The target is an NAD(P)-binding protein from Neocallimastigaceae, possibly a single domain of it: MNAIKAKFLTSKNFAVIGASTNPEKFGFKVLNWYINHKMTVYPIHPKEKQICNINCRANISSLLDELAQNKEFQNEKPFLSVSIVTPPKITLGVLEEIKKNLDTKKTLKGKEVVCWIQPGAENEECQSFTSNNNLDTIYGCVLKDGDGVLEAISNSKI

The starting design is a 65-residue minibinder: QRSLFEEFREELEEFIERYKVELYEIFENSKNEEEFEEKLEELLADFDQDLRFHIYMFEQELREQ

Co-folded model of the target and the binder:
């Protein structure tokens, strides 16, 4: 069992950066993977109000602020798990935004955010950023690996 | 009987058609050169990310054979 993938999938809260209303896009498929597993997932979209009947948040900073206000989540590890399905330049911007929030906001001190960057969504600059900033990051596909990791989590206590 | 390669070819054909339609819309609807270049850059970035995802999924299916 891959430990970081297991850590990612044990979160109470998930976000999808690059969520889409178009069923032919992977941003739609990734979002629906979480919905079909009955997970609490937040589509992040700067313009859409809802995707797949879930209210969007405009950016990752807004979601982090909202979650930080909820005492229920203060001890969650990870605090938030984020799937990223965007072109690499946008992905880099999202990673920078996450790091800035974790570094500068008192409400997020000690909080863990784990990222799962989907195929095609990263480049060498993204990899350098996550490595240099010690961001917990997975490179791969939740659609391929997610079910198996969930099954392994379920079986690890039997 | 359909092979994984035939299924992938059909997937690619649909994928390319979507981006061809978007490209023509940008060409016909942009107000000026700056808007055209900006929208084209965004489309190309989307195309590259999306294509790499499709290829990744196909490669995984091949390995599972």
């Amino acid at each position: 069992m891959n430990a970081i993938k297991a850590k990612f999938l044990t979160s109470k809260n998930f976000a999808v950066i690059g969520a889409s209303t178009n069923p032919e896009k992977f941003g739609f498929k990734v979002l629906n993977w979480y919905i079909n597993h009955k997970m609490t997932v937040y589509p992040i979209h700067p313009k859409e109000k809802q995707i797949c009947n879930i209210n969007c948040r405009a950016n990752i900073s807004s979601l982090l602020d909202e979650l930080a206000q909820n005492k229920e989540f203060q001890n969650e590890k990870p605090f938030l798990s984020v799937s990223i399905v965007t072109p690499p330049k946008i992905t880099l911007g999202v990673l920078e935004e996450i790091k800035k929030n974790l570094d500068t906001k008192k409400t997020l001190k000690g909080k863990e955010v784990v990222c799962w960057i989907q195929p095609g969504a990263e480049n060498e600059e993204c990899q350098s950023f996550t490595s240099n900033n010690n961001l917990d990051t997975i490179y791969g596909c939740v659609l391929k690996d997610g079910d198996g990791v969930l099954e392994a989590i379920s079986n690890s206590k039997i | 009987q359909r092979s994984l390669f035939e299924e992938f070819r059909e997937e690619l054909e649909e994928f390319i058609e979507r981006y061809k339609v978007e490209l023509y819309e940008i060409f016909e609807n942009s107000k000026n050169e700056e808007e055209f270049e900006e929208k084209l850059e965004e489309l190309l970035a989307d195309f590259d990310q999306d294509l790499r995802f499709h290829i990744y999924m196909f490669e995984q299916e091949l390995r599972e054979q």

The target's site includes a loop bearing Asn22, Glu24 and Lys25, helical Phe26 and Lys29, loop stretches Val85–Pro87 and Gln118–Ala121, and Cys141 with nearby Lys144. The binder's first helix meets Glu24 and Lys25, while its second runs across the rest.

All structures here, and all verdicts on whether binding rises, falls or holds, come from computation rather than measurement. Each mutant is built from and compared with the parent, the best design so far. Changed residues are the binder's, and the partners they touch are the target's.

Q: Binder Arg18 and Glu64 form salt bridges with target Glu24 and Lys144, while Phe53 nestles among Phe26, Val85, Gln118, Pro119 and Cys141. What do Arg18→Lys, Phe53→Tyr and Glu64→Trp do?

A: They are expected to hurt badly. No reliable complex emerges, so new contacts are unknown. Tyrosine's hydroxyl may fit the largely nonpolar pocket poorly, and tryptophan cannot form a salt bridge.

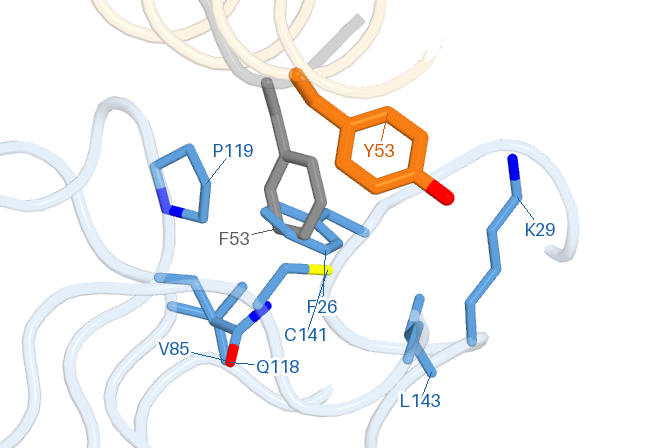
Phe53→Tyr near Phe26, Pro119 and Cys141, with the old side chain gray, the new one orange and target residues blue. In every panel, a dashed line is a polar contact in that particular model; the description keeps to bonds found in a majority of the models.

Q: Gln49 lies against Thr86, Pro87, Gly120 and Ala121 and hydrogen-bonds to Pro119's backbone, while His54 touches Phe26. What about Gln49→Tyr and His54→Tyr, with Phe53→Ile in the pocket?

A: Computed binding goes down sharply, leaving no trustworthy pose. A ring at 49 may crowd the loops, or branched isoleucine may fill the pocket poorly.

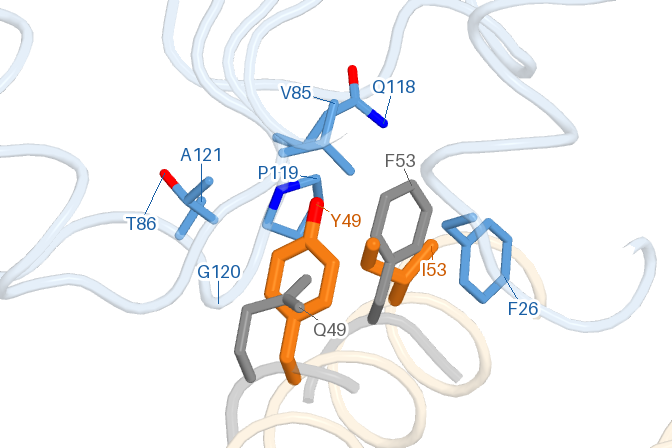
Gln49→Tyr and Phe53→Ile beside target Phe26, Val85 and Pro119.

Q: Arg52 rests against Gly120. How does Arg52→Gln fare with Arg18→Lys and Glu64→Asp at the salt bridges?

A: The mutant is predicted to be strongly deleterious, and its placement is uncertain. Both bridging residues keep their charge but shorten, so reach may matter.

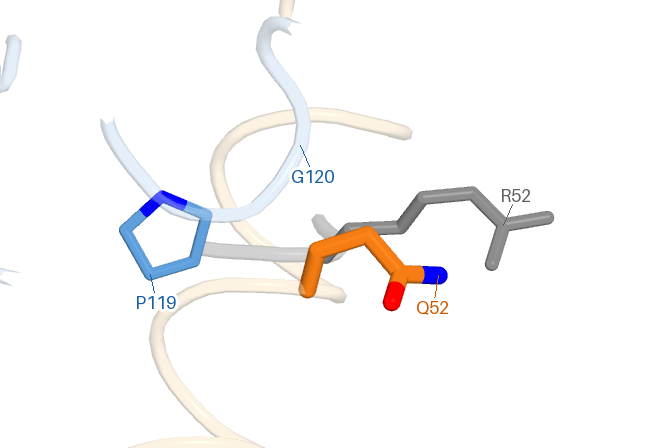
Arg52→Gln near target Pro119 and Gly120.

Q: Tyr56 covers Pro119 and Cys141. What if Tyr56→Arg accompanies Arg18→Met and Glu64→Ile at the salt bridges?

A: Binding is predicted to diminish greatly, with no dependable pose. Removing the bridging charges while putting a charge on a nonpolar patch is a plausible cause.

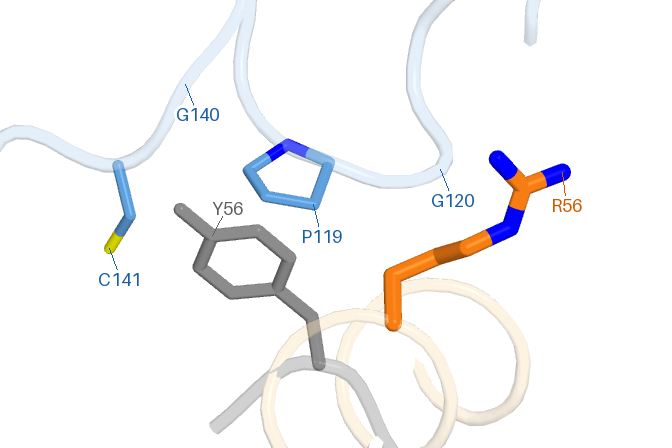
Tyr56→Arg beside target Pro119 and Cys141.

Q: Gln60 leans on Lys144. What follows from Gln60→Ile, plus Gln49→Thr by the loops and Phe53→Val in the pocket?

A: A large loss of binding is predicted, and the complex cannot be modelled reliably. Short, branched residues may fail to reach the target and also suit a helix less well.

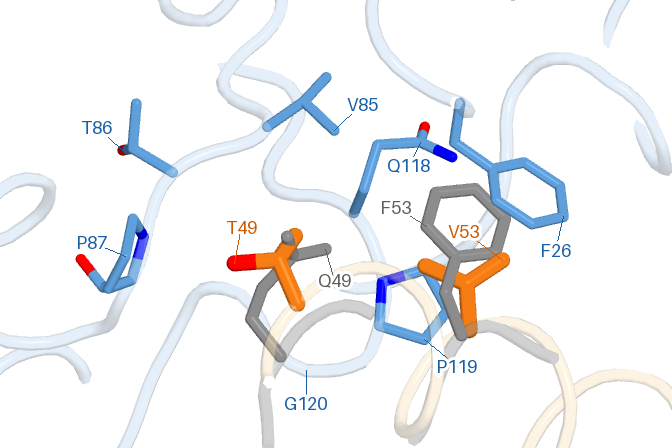
Gln49→Thr and Phe53→Val near target Phe26, Pro87 and Pro119.

Q: Met57 touches Phe26 and Cys141. What comes of Met57→Leu, with Gln49→Glu by the loops and Glu64→Ile opposite Lys144?

A: These are expected to hurt severely, and no convincing pose results. Glutamate cannot donate glutamine's hydrogen bond to the backbone, and isoleucine cannot pair with lysine. Either could contribute.

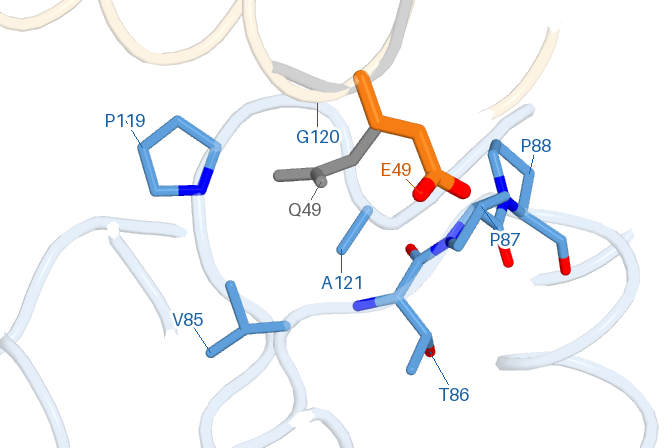
Gln49→Glu, laid onto the parent's pose, near target Thr86, Pro87 and Pro119.

Q: Val21 has no regular partner, and Asp46 only grazes Pro87. What about Val21→Arg and Asp46→Glu, with Arg18→Leu opposite Glu24 and Phe53→His in the pocket?

A: The set is predicted to boost binding and becomes the parent. Leu18 lies against Glu24 and Lys25, Arg21 takes over the bridge to Glu24, and Glu46 and the binder's unchanged Glu22 pair with Lys25. His53 keeps the pocket contacts except Val85. Better charge pairing may outweigh the hydrogen bonds lost by binder Tyr19 and Gln49, though no change is tested alone.

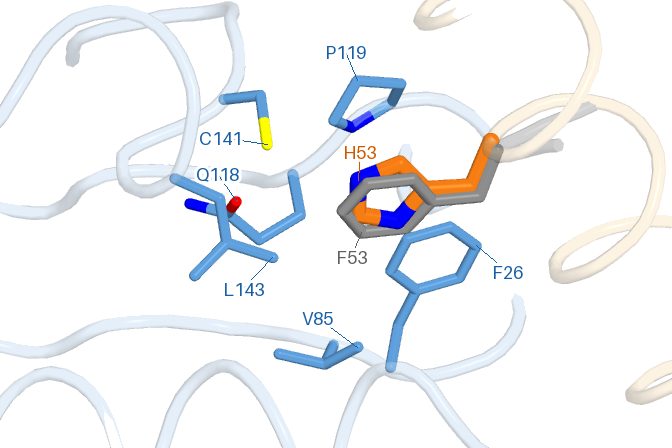
Phe53→His among target Phe26, Gln118, Pro119 and Cys141.

Q: Leu18 and Glu46 now meet Lys25, Arg52 touches Gly120, and Gln60 touches Lys144. What do Leu18→Val, Glu46→Arg, Arg52→Tyr and Gln60→His do?

A: Computed binding goes down. Val18 loses Lys25 and His60 scarcely reaches Lys144, although Tyr52 adds Pro119. Arg46 places a positive charge beside Lys25, and that repulsion is a likely cost.

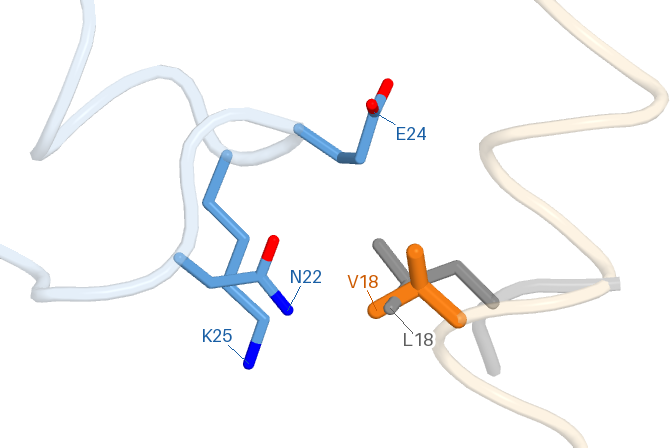
Leu18→Val near target Asn22, Glu24 and Lys25.

Q: Glu14 brushes Glu24, Gln49 lines the loops, and His53 and Met57 share Phe26 and Cys141. How do Glu14→His, Gln49→Gly, His53→Glu and Met57→Tyr fare?

A: They are predicted to be highly deleterious. Gly49 gives up nearly all loop contact, Glu53 hydrogen-bonds to Gln118 but loses Cys141, and Tyr57 trades Phe26 for Lys144. Thinner packing at the centre probably outweighs the new bond.

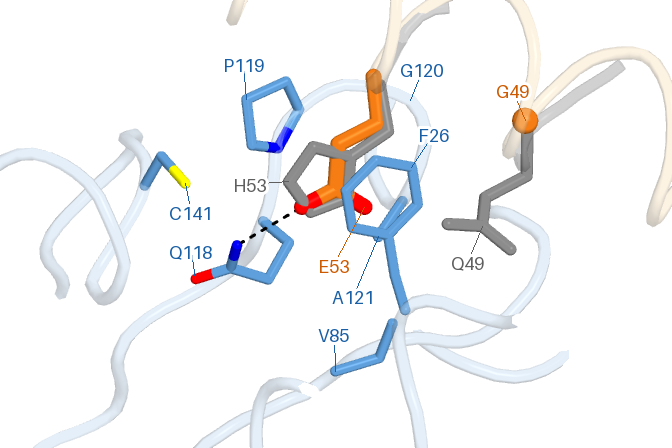
His53→Glu and Gln49→Gly near target Phe26, Gln118 and Pro119.

Q: Glu33 has no target partner, Gln49 lines the loops, and Gln60 touches Lys144. What about Glu33→Lys, Gln49→Met and Gln60→Val?

A: The mutant is predicted to be neutral, so the parent stays. Lys33 remains off the interface, Met49 keeps the loop contacts and adds Val85, and Val60 still touches Lys144. Binder Glu61 replaces Glu64 in the salt bridge, and His53 hydrogen-bonds to Gln118. Methionine's slim, flexible shape seems an adequate substitute for glutamine's.

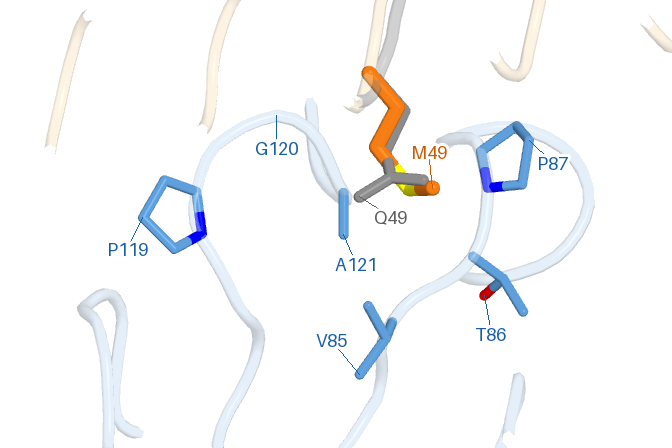
Gln49→Met among target Val85, Thr86, Pro87 and Gly120.

Q: Binder Leu18 and Glu22 engage Lys25, Asp50 skims Phe26, and His53 occupies the pocket. What results from Leu18→Ile, Glu22→Gln, Asp50→Glu and His53→Lys?

A: Predicted binding falls steeply, without a credible pose. Burying lysine's charge in the pocket while removing an acidic partner of Lys25 could explain it.

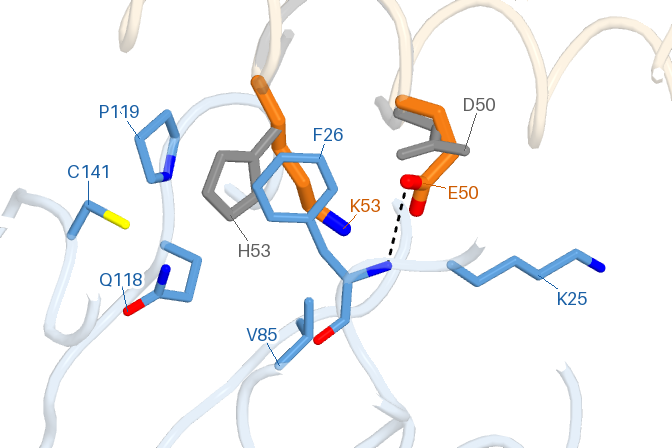
His53→Lys and Asp50→Glu near target Lys25, Phe26 and Pro119.

Q: Leu18 touches Glu24 and Lys25, Arg21 pairs with Glu24, and Arg52 meets Gly120. What do Leu18→Glu, Arg21→Tyr and Arg52→Phe bring?

A: They are expected to hurt. Glu18 swaps its packing for a hydrogen bond to Asn22, Tyr21 makes no lasting contact, and binder Glu14 sits near the like-charged Glu24. Phe52 adds Pro119 and Gln49 regains its backbone bond, apparently too little to offset the first helix's losses.

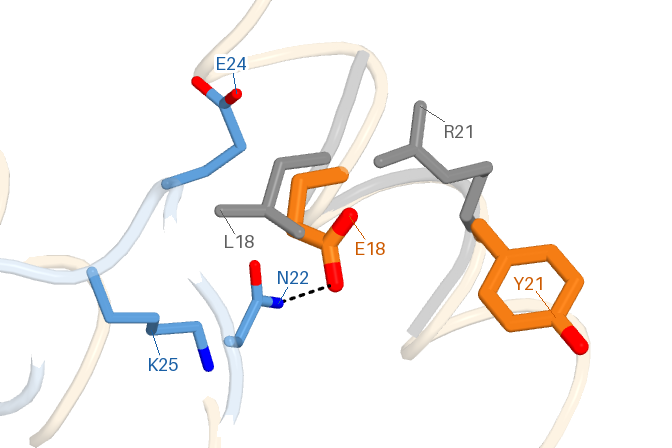
Leu18→Glu and Arg21→Tyr beside target Asn22, Glu24 and Lys25.

Q: Phe15 lacks a regular partner, Asp50 skims Phe26, and His54 touches its ring. What about Phe15→Leu, Asp50→Asn and His54→Tyr?

A: The trio is predicted to be beneficial and is carried forward as the parent. Asn50 meets Lys25 and hydrogen-bonds to Phe26's backbone. Tyr54 lies against Phe26 and Lys29 and bonds to Glu24's backbone, while Leu15 only grazes Glu24. These backbone bonds plausibly anchor the second helix, despite binder Glu14 nearing Glu24. Tyr54 also appeared in an earlier mutant that fared badly, so its companions evidently matter.

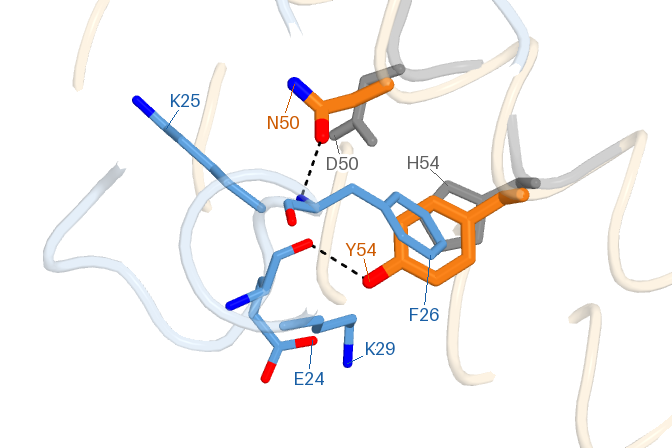
His54→Tyr and Asp50→Asn beside target Glu24, Lys25, Phe26 and Lys29.

Q: Binder Glu14 abuts Glu24, Glu22 and Glu46 pair with Lys25, and Tyr56 covers Pro119 and Cys141. How do Glu14→His, Glu22→Gln, Glu46→Lys and Tyr56→Leu fare?

A: Computed binding drops drastically, and no reliable pose remains. Lys25 would lose its acidic partners and face another lysine, probably outweighing any relief of repulsion at Glu24.

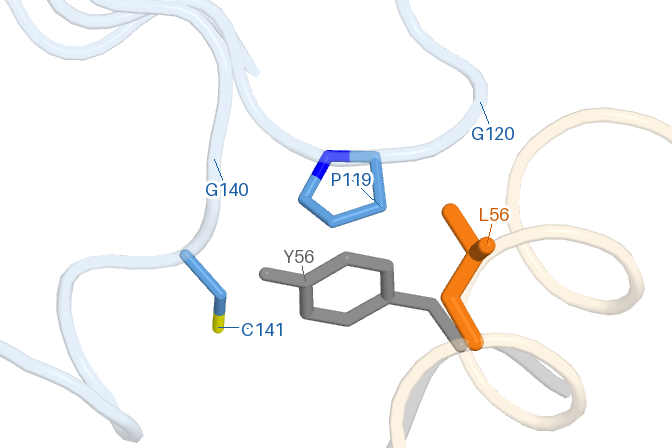
Tyr56→Leu, laid onto the parent's pose, near target Pro119 and Cys141.

Q: Gln49 touches Thr86, Pro87 and Gly120, Asn50 and Tyr54 bond to the target's backbone, and Glu64 pairs with Lys144. What about Gln49→Asn, Asn50→Glu, Tyr54→Val and Glu64→Arg?

A: Binding is predicted to diminish markedly. Glu50 keeps a backbone bond, but Asn49 loses Thr86, Val54 retains only Phe26, and Arg64 leaves Lys144. Shorter side chains and a reversed charge are the likely costs.

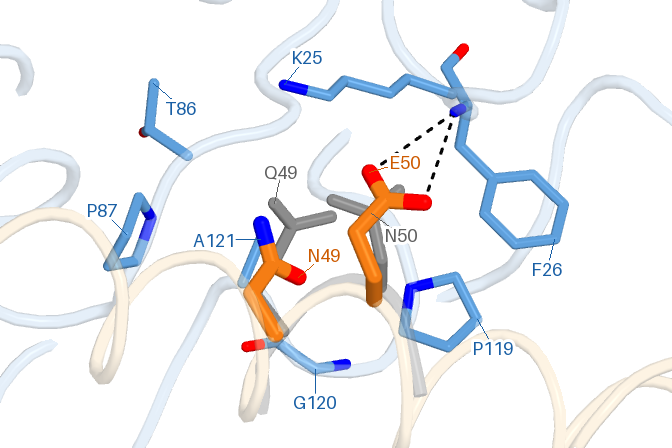
Gln49→Asn and Asn50→Glu near target Lys25, Phe26, Pro87 and Gly120.

Q: Leu15 grazes Glu24, Leu18 touches Asn22 and Lys25, and Glu46 pairs with Lys25. What do Leu15→Ile, Leu18→Pro and Glu46→Gly do?

A: They are predicted to be deleterious. Ile15 loses contact, Pro18 shifts from Lys25 to Glu24, and Gly46 forfeits the salt bridge. Proline and glycine may also destabilize their helices.

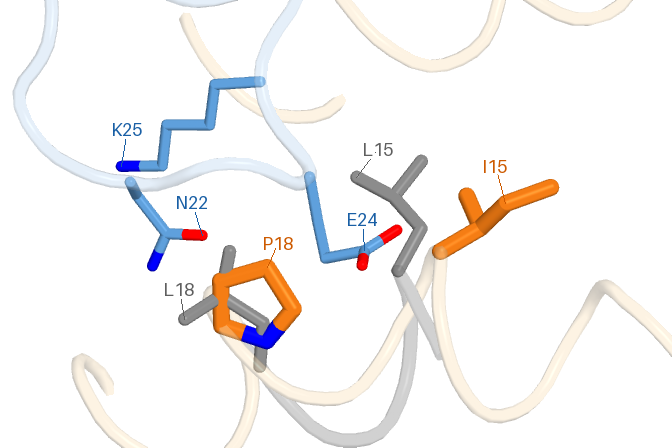
Leu18→Pro and Leu15→Ile near target Asn22, Glu24 and Lys25.

Q: Glu14 abuts Glu24, Glu46 pairs with Lys25, and Tyr54 spans Glu24, Phe26 and Lys29. What follows from Glu14→Asp, Glu46→Asn and Tyr54→His?

A: The mutant is expected to hurt binding. Asp14 draws back from Glu24, which pairs with binder Arg21, but Asn46 offers Lys25 only a hydrogen bond and His54 reaches only Phe26. Glutamate's charge and tyrosine's reach both seem to be missed.

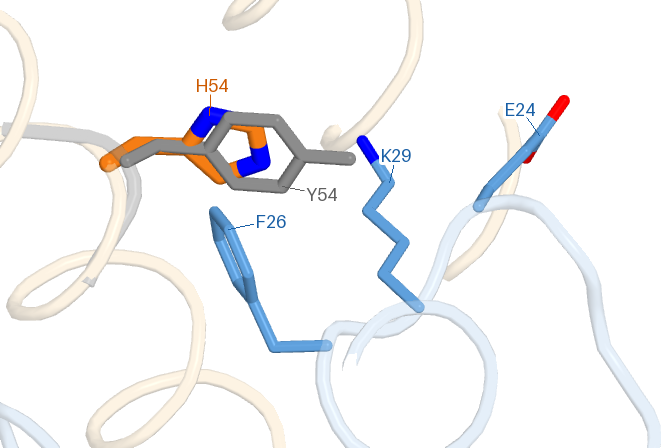
Tyr54→His near target Glu24, Phe26 and Lys29.

Q: Glu14 sits by Glu24, Gln49 lines the loops, and Asn50 meets Lys25 and Phe26's backbone. What about Glu14→Leu, Gln49→Phe and Asn50→Tyr?

A: Computed binding goes far down. Leu14 leaves the interface, yet Phe49 spreads further over the loops and Tyr50 keeps a backbone bond. The contacts do not fully explain the drop. The bulky rings may displace the binder, since its Tyr54 trades the bond to Glu24 for one to Lys29 and its Tyr19 loses Lys25.

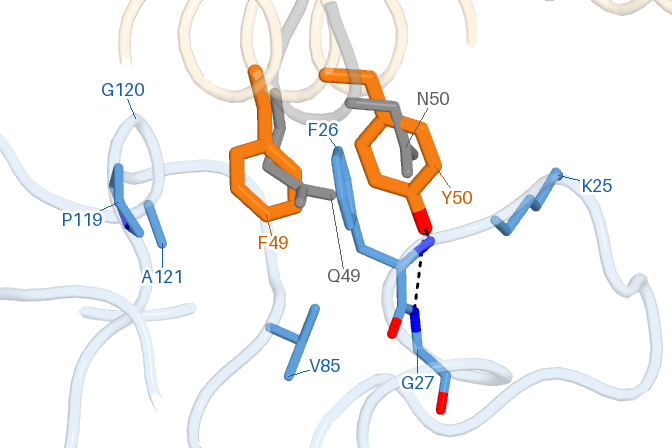
Gln49→Phe and Asn50→Tyr near target Lys25, Phe26, Val85 and Pro119.

The best design overall carries Phe15→Leu, Arg18→Leu, Val21→Arg, Asp46→Glu, Asp50→Asn, Phe53→His and His54→Tyr. It has a confidently modelled interface and is predicted to bind far better than the start: QRSLFEEFREELEELIELYKRELYEIFENSKNEEEFEEKLEELLAEFDQNLRHYIYMFEQELREQ

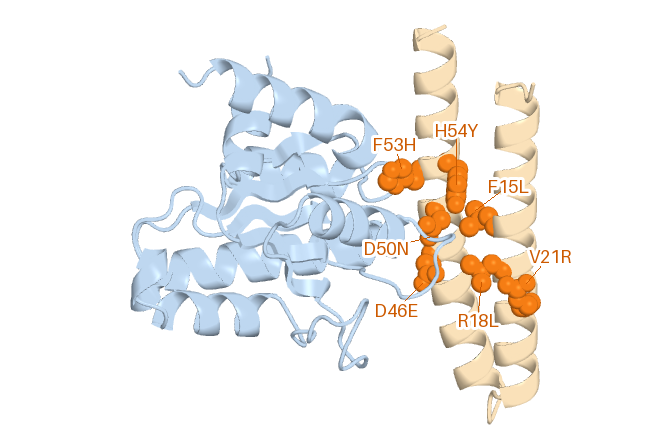
The final complex, with the target pale blue, the binder pale orange and side chains that differ from the start as orange spheres.

Because changes came in groups, each preference is an inference. The predictions favor surrounding target Lys25 with binder glutamates at 22 and 46 and a leucine at 18. They favor Asn50 and Tyr54 for hydrogen bonds to the backbone of target Phe26 and Glu24. In the central pocket they favor the compact ring of binder His53, flanked by Tyr56 and Met57 against target Cys141. Binder position 49 suits a long, slim glutamine or methionine, and an acid near the binder's C-terminus suits target Lys144. The predictions disfavor positive charges facing these target lysines, lysine or glutamate at 53, bulky or short residues at 49, and proline or glycine within the contacting helices.